Reading a minibinder interface on a four-helix bundle

A tyrosine sits on one helix of the target, offering a flat ring for packing and a hydroxyl for hydrogen bonding. The target is a four helix bundle protein from unclassified Candidatus Peregrinibacteria, possibly just one domain of it, and the binder is a 63-residue minibinder. Every structure and binding verdict here is a prediction from a modeled interface, with nothing measured.

Target sequence: MQLRPYQKLIAWKEAHALTLVIYRITAKFPDSERFGLISQMRRSGASAPTNIAEGNAKRSHRDRWCYFERASASLEELHYECLLSLDLGYLSPQEFEDCNSRIQRTSYLLTKLLASLK

Starting binder: SLLFGIEEADFDKAVADAKGDKDKVAAGIRAAVEKQKKLDPNGFTITDKQLDDLIEFAKKLLQ

Predicted structure:
Amino acid sequence: MQLRPYQKLIAWKEAHALTLVIYRITAKFPDSERFGLISQMRRSGASAPTNIAEGNAKRSHRDRWCYFERASASLEELHYECLLSLDLGYLSPQEFEDCNSRIQRTSYLLTKLLASLK
Amino acid sequence: SLLFGIEEADFDKAVADAKGDKDKVAAGIRAAVEKQKKLDPNGFTITDKQLDDLIEFAKKLLQ
């Protein structure tokens, strides 16, 4: 199978891998969080690679910039949701650290994508 | 900072200066960590796992 253009971006690969981790770790959250943190974290997590893919398909630098900024903002929301999950006891320190590291790498790569649009 | 408190400019310099050499990028990242430890000895911390993850990420960018 041939890859779509967005699949060649390191930023997308990191964001997609992070999304898979979020789905795995939130599967163990209490059912009382189904429409709370489970739903919110999966939405924030999946929003990052989705916005990278959409931004990569845009032709104008302005549209590309907007989508990459949305991806970056989703990662900030996800970071808070991960921190809250840690403090509530839903995540182990090891799980939180893995998510935090992945968020930081993906956010850095988004900074580079945004800089490339100057 | 998005890189465990390492300045983006220091991380970027370590990657660029390595010119594709994986051992050189690892040394550059370790130097950036030592610089940050000197700048903020009471507030800056990085675990061995975090450092290893940062180095592996930097190696990925050498392409």

That tyrosine is the target's Tyr108. The binder meets it with Leu3 from the opening loop, Glu8, Phe11 and Asp12 from helix 1, and Phe57 and Leu61 from helix 3. Each round alters the running best, initially this starting design.

Round 1 tries F57E, which in silico should sharply lower affinity for the target. The binder's Phe57 lies against the target's Arg105, Tyr108 and Leu109, and with glutamate no reliable pose emerges. A carboxylate probably cannot replace a ring on this largely nonpolar patch, even with an arginine nearby.

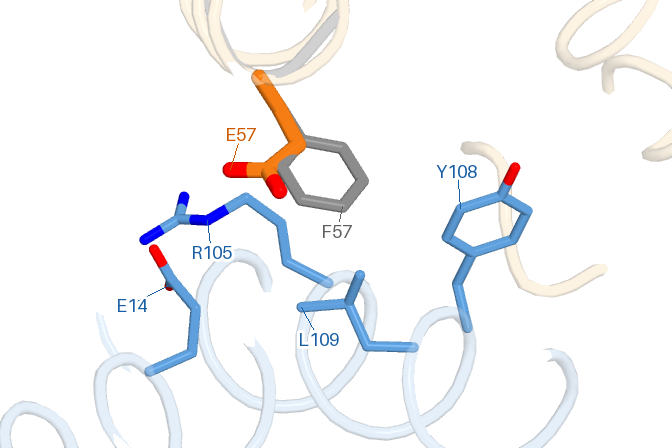
F57E, overlaid on the earlier pose near the target's Arg105, Tyr108 and Leu109, with the old side chain gray, the new one orange and target residues blue. Here and below, any dashes link polar atoms that lie close in one sampled model; the text follows the consensus of the predictions, so the two can differ.

Round 2, E8L/D12V/L61I, is predicted to be strongly unfavorable. All three original residues touch the target's Tyr108, and both acids form salt bridges with its Lys112. The nonpolar replacements give up that charge pairing, a plausible cost, but the complex is too uncertain to assign blame.

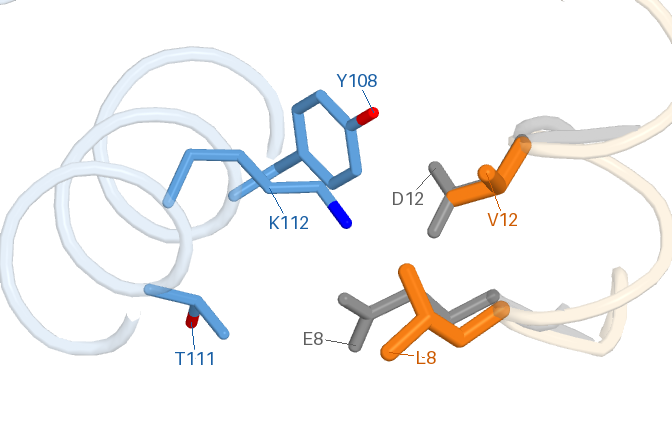
E8L and D12V, overlaid on the earlier pose near the target's Tyr108, Thr111 and Lys112.

With D12M/F57Y/K60R in round 3, the modeled complex forms far less readily. Methionine cannot keep Asp12's salt bridge, and tyrosine adds a hydroxyl to the packed ring at 57. Arginine retains the charge that pairs Lys60 with the target's Glu14, yet no dependable pose results.

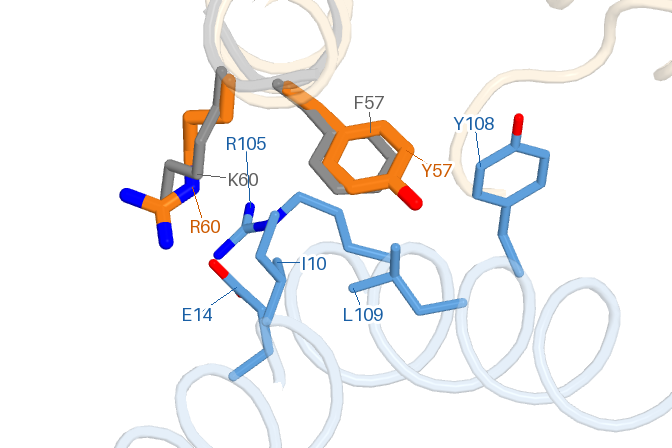
F57Y and K60R, overlaid on the earlier pose near the target's Glu14, Arg105, Tyr108 and Leu109.

Relative to the running best, F57D in round 4 seems to strongly disfavor the predicted complex. Like glutamate, aspartate leaves the binder without a settled position, again suggesting that the target's Arg105, Tyr108 and Leu109 need a broad nonpolar partner.

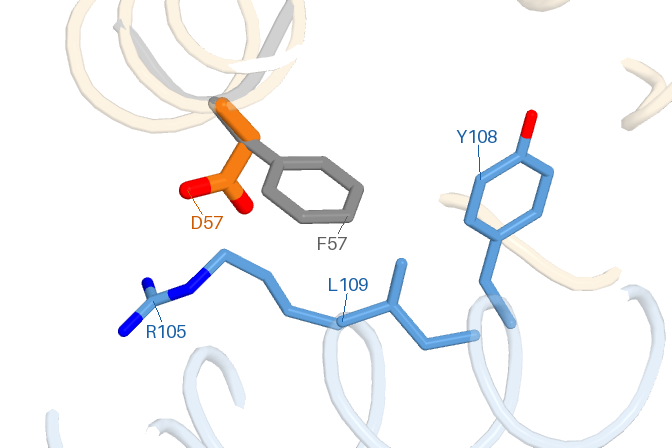
F57D, overlaid on the earlier pose near the target's Arg105, Tyr108 and Leu109.

In silico, round 5's L2P/F11L should leave affinity about the same. Leu2 rests on the target's Ser107, whereas proline only grazes its Gln104, and the binder's Leu3 trades a backbone hydrogen bond to Gln104 for packing. Leu11 meets the target's Tyr108 as Phe11 does, so a ring appears optional there. Neither change is kept.

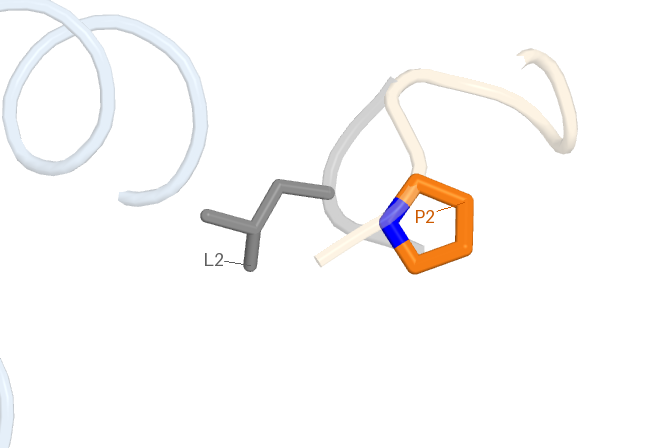
L2P, with the old binder overlaid on the new pose and no target residue close enough to draw.

Round 6, L2I/F57H/K60E, is computed to be strongly unfavorable. Isoleucine is a mild substitution, but histidine makes the ring at 57 smaller and more polar, and Glu60 would face the target's Glu14 with like charge. Either could explain why no trustworthy pose appears.

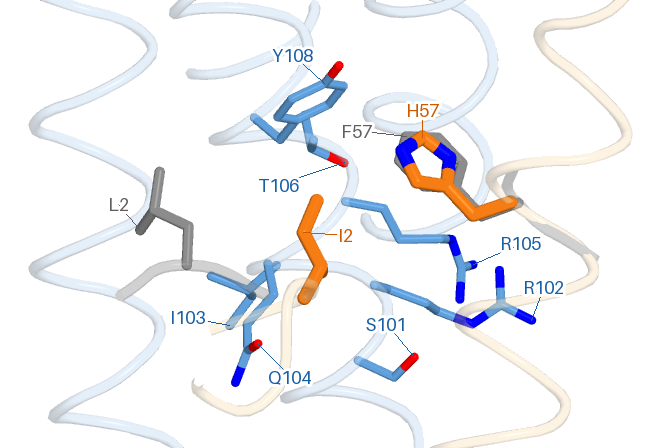
F57H and L2I, overlaid on the earlier pose near the target's Gln104, Arg105 and Tyr108.

Upon D12W in round 7, the predicted complex forms less readily. Asp12 hydrogen bonds to the target's Tyr108 and pairs with its Lys112, while the tryptophan variant cannot be placed with confidence. This lone change suggests that bulk is no substitute for those polar links.

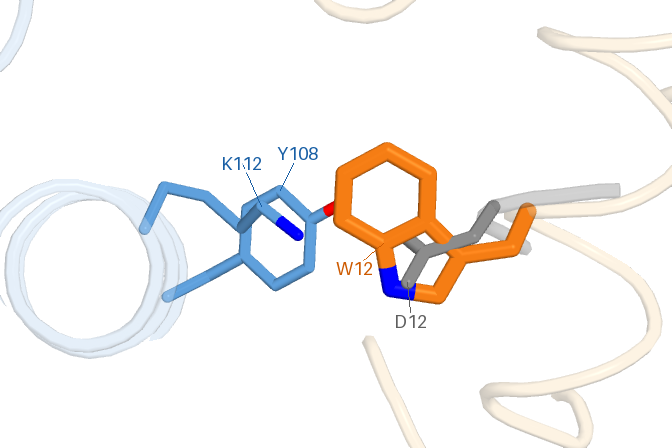
D12W beside the target's Tyr108 and Lys112.

In round 8, A9S seems to favor the modeled complex. Neither alanine nor serine at this helix 1 position keeps steady contact with the target, and the binder's Leu2 loses its hold on the target's Ser107. The contacts do not explain the gain, but this becomes the running best.

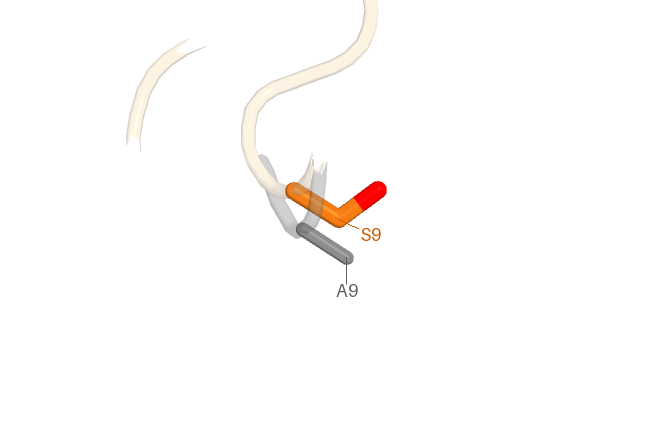
A9S, with no target residue close enough to draw.

In silico, round 9's E8Y/D12T/K60L should greatly lower affinity. It replaces Glu8 against the target's Tyr108 and removes the salt bridges from Asp12 to the target's Lys112 and from Lys60 to its Glu14. With no credible pose, the effects cannot be separated.

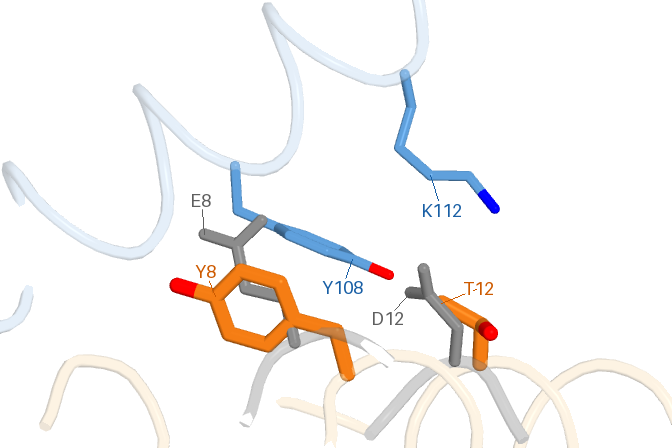
E8Y and D12T beside the target's Tyr108 and Lys112.

Round 10, K60N, is predicted to be unfavorable. The binder's Lys60 pairs with the target's Glu14, whereas the shorter, neutral asparagine merely brushes its Ile10. The salt bridge appears to be lost with little in return.

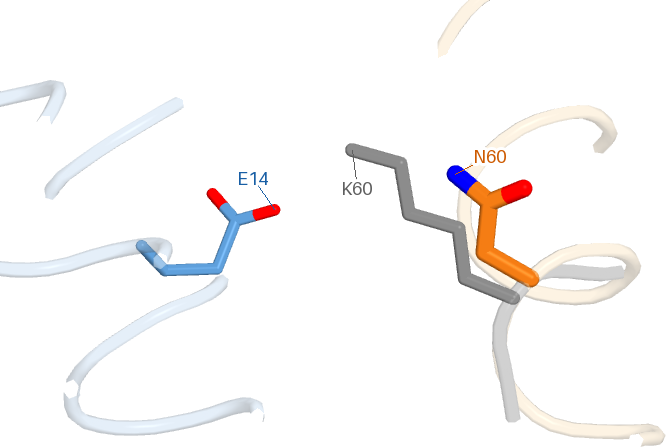
K60N beside the target's Glu14.

With F11L/D12V in round 11, the computed complex forms much less readily. Both original residues contact the target's Tyr108, and the variant's placement is uncertain. Since Leu11 is tolerated in round 5, suspicion falls on valine, which can neither hydrogen bond through its side chain nor pair with the target's Lys112.

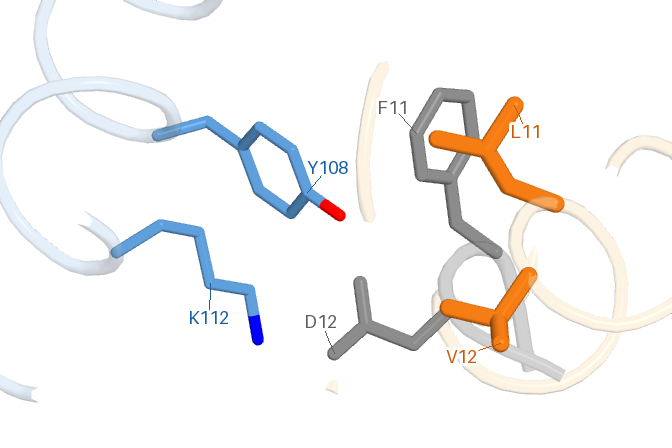
D12V and F11L beside the target's Tyr108 and Lys112.

Round 12's E7P/Q50E seems to strongly favor the predicted complex. Position 7, in the opening loop, has no steady target contact before or after. Gln50 on helix 3 hydrogen bonds to the target's Glu97, whereas Glu50 packs against it despite their like charges, and the binder's Thr47 gains a hydrogen bond to it. That bond, or proline stiffening the loop, may help, though neither change is isolated. Both enter the running best.

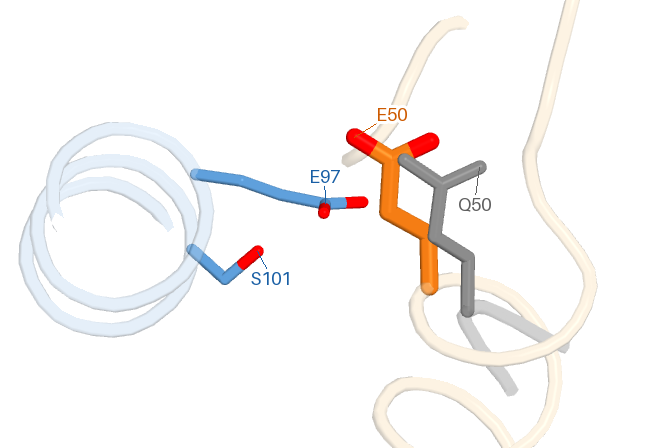
Q50E beside the target's Glu97 and Ser101.

In silico, E8D in round 13 should sharply lower affinity. Aspartate packs against the target's Tyr108 just as glutamate does, so the contacts leave this large loss unexplained. Keeping a side chain's charge evidently does not make a change safe.

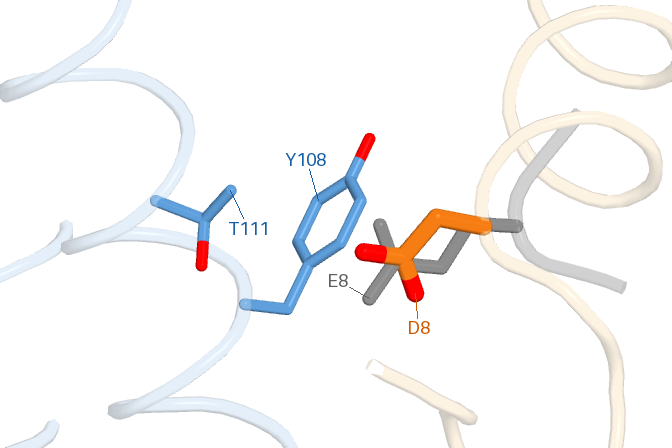
E8D beside the target's Tyr108 and Thr111.

Round 14, D12G/K49H/F57Y, is modeled as strongly unfavorable. The binder's Lys49 only skims the target's Glu97 and Asp98, so the likelier causes are glycine erasing Asp12's polar links and tyrosine disturbing Phe57's packing. No reliable pose is available to check.

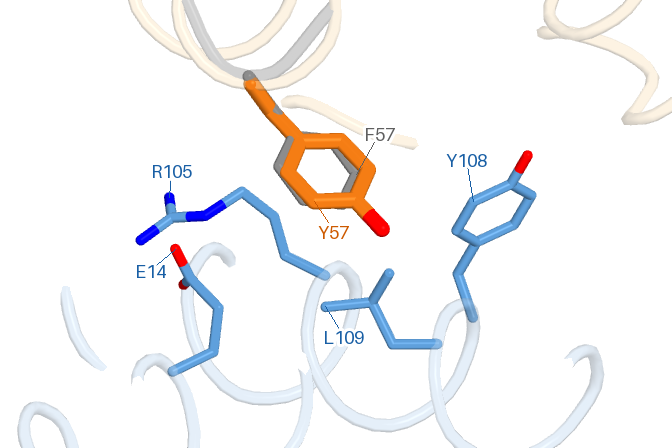
F57Y, overlaid on the earlier pose near the target's Arg105, Tyr108 and Leu109.

Upon D12N/D53V in round 15, the predicted complex forms far less readily. Asparagine keeps Asp12's shape but lacks its charge for the target's Lys112, and valine removes an acid lightly touching the target's Ser101 and Arg105. The pose is unresolved, and either lost charge could matter.

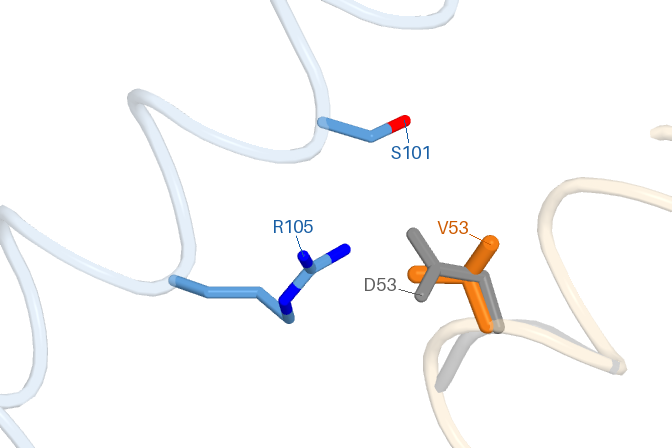
D53V, overlaid on the earlier pose near the target's Ser101 and Arg105.

In round 16, L2K/E8N/E50M seems to favor the computed complex. Lys2 grazes the target's Gln104, where leucine has no steady contact, and Asn8 keeps the packing on its Tyr108. Met50 still lies against the target's Glu97 but without the like charge, a plausible benefit. All three pass together into the running best.

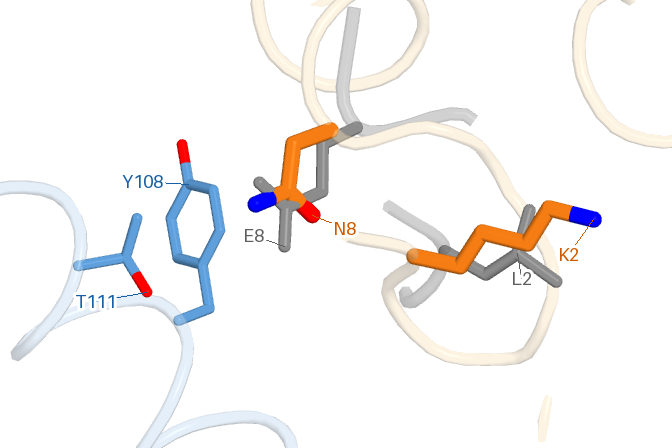
E8N and L2K, with the target's Tyr108 and Thr111.

In silico, round 17's K2F/M50F/K60R should lower affinity. Phe2 loses the light touch on the target's Gln104, while Phe50 reaches its Asn100 as well as Glu97, and the binder's Asp53 gains a hydrogen bond to its Ser101. Arg60 keeps the bridge to the target's Glu14 but approaches its positive Arg105, a repulsion that may outweigh the added contacts.

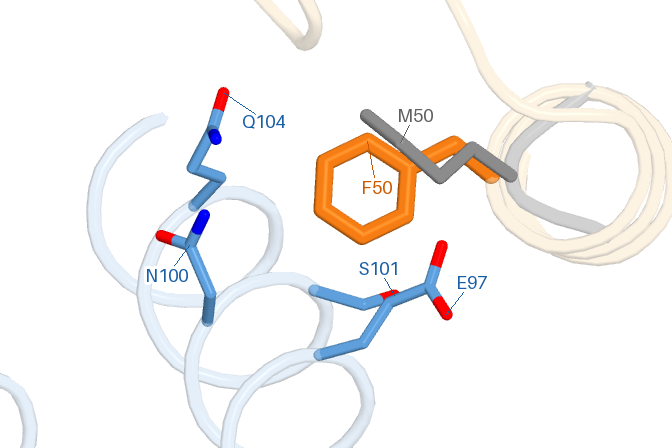
M50F beside the target's Glu97, Asn100, Ser101 and Gln104.

Round 18, F4V/D53I/K60H, is predicted to be strongly unfavorable. The binder's Phe4 covers the target's Ser101, Gln104 and Arg105, a span valine is probably too small for. The other changes threaten the salt bridges from Asp53 to the target's Arg105 and from Lys60 to its Glu14. No convincing pose remains to tell these apart.

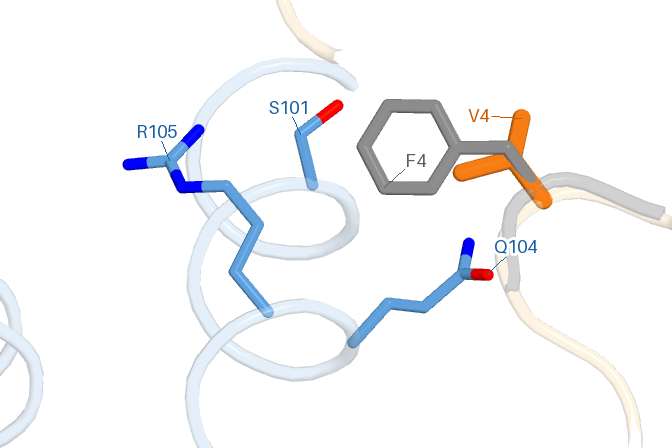
F4V, overlaid on the earlier pose near the target's Ser101, Gln104 and Arg105.

With N8M/K49R/K60L in round 19, the modeled complex forms more readily. Met8 extends the packing from the target's Tyr108 to its Thr111, and Arg49 pairs with its Glu97, where lysine has no steady contact. Leu60 gives up the salt bridge, only brushing the target's Ile10 and Glu14, while the binder's Leu61 shifts from Ile10 to Tyr108. The new contacts may offset the lost bridge, and all three changes are kept.

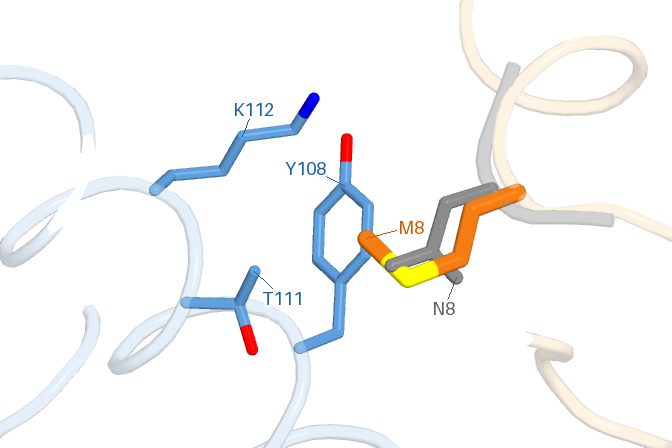
N8M beside the target's Tyr108, Thr111 and Lys112.

This is the best design overall. It differs from the start by L2K/E7P/E8M/A9S/K49R/Q50M/K60L, has a confidently modeled interface, and is predicted to bind far better.

Final binder: SKLFGIPMSDFDKAVADAKGDKDKVAAGIRAAVEKQKKLDPNGFTITDRMLDDLIEFAKLLLQ

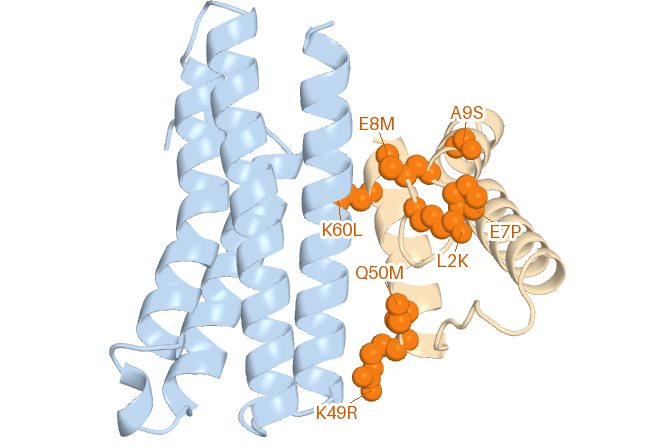
The final complex, with the target pale blue, the binder pale orange and side chains that differ from the start as orange spheres.

The predictions favor a binder that surrounds the target's Tyr108 with nonpolar side chains, here Leu3, Met8, Phe11, Phe57 and Leu61. Phenylalanine suits position 57, although leucine seems acceptable at 11. They also favor Asp12 against the target's Tyr108 and Lys112, since every variant lacking it fares worse. Phe4 over the target's Gln104 and Arg105, and Asp53 paired with Arg105, look worth keeping, though neither is tested alone.

Around the target's Glu97, the favored design offers a hydrogen bond from Thr47, a positive charge from Arg49 and neutral packing from Met50. It also carries Pro7 and Ser9, which make no steady contact. The predictions argue against acids at 57, aspartate at 8, tryptophan at 12 and asparagine at 60, though the salt bridge from 60 can be spared when other contacts are gained.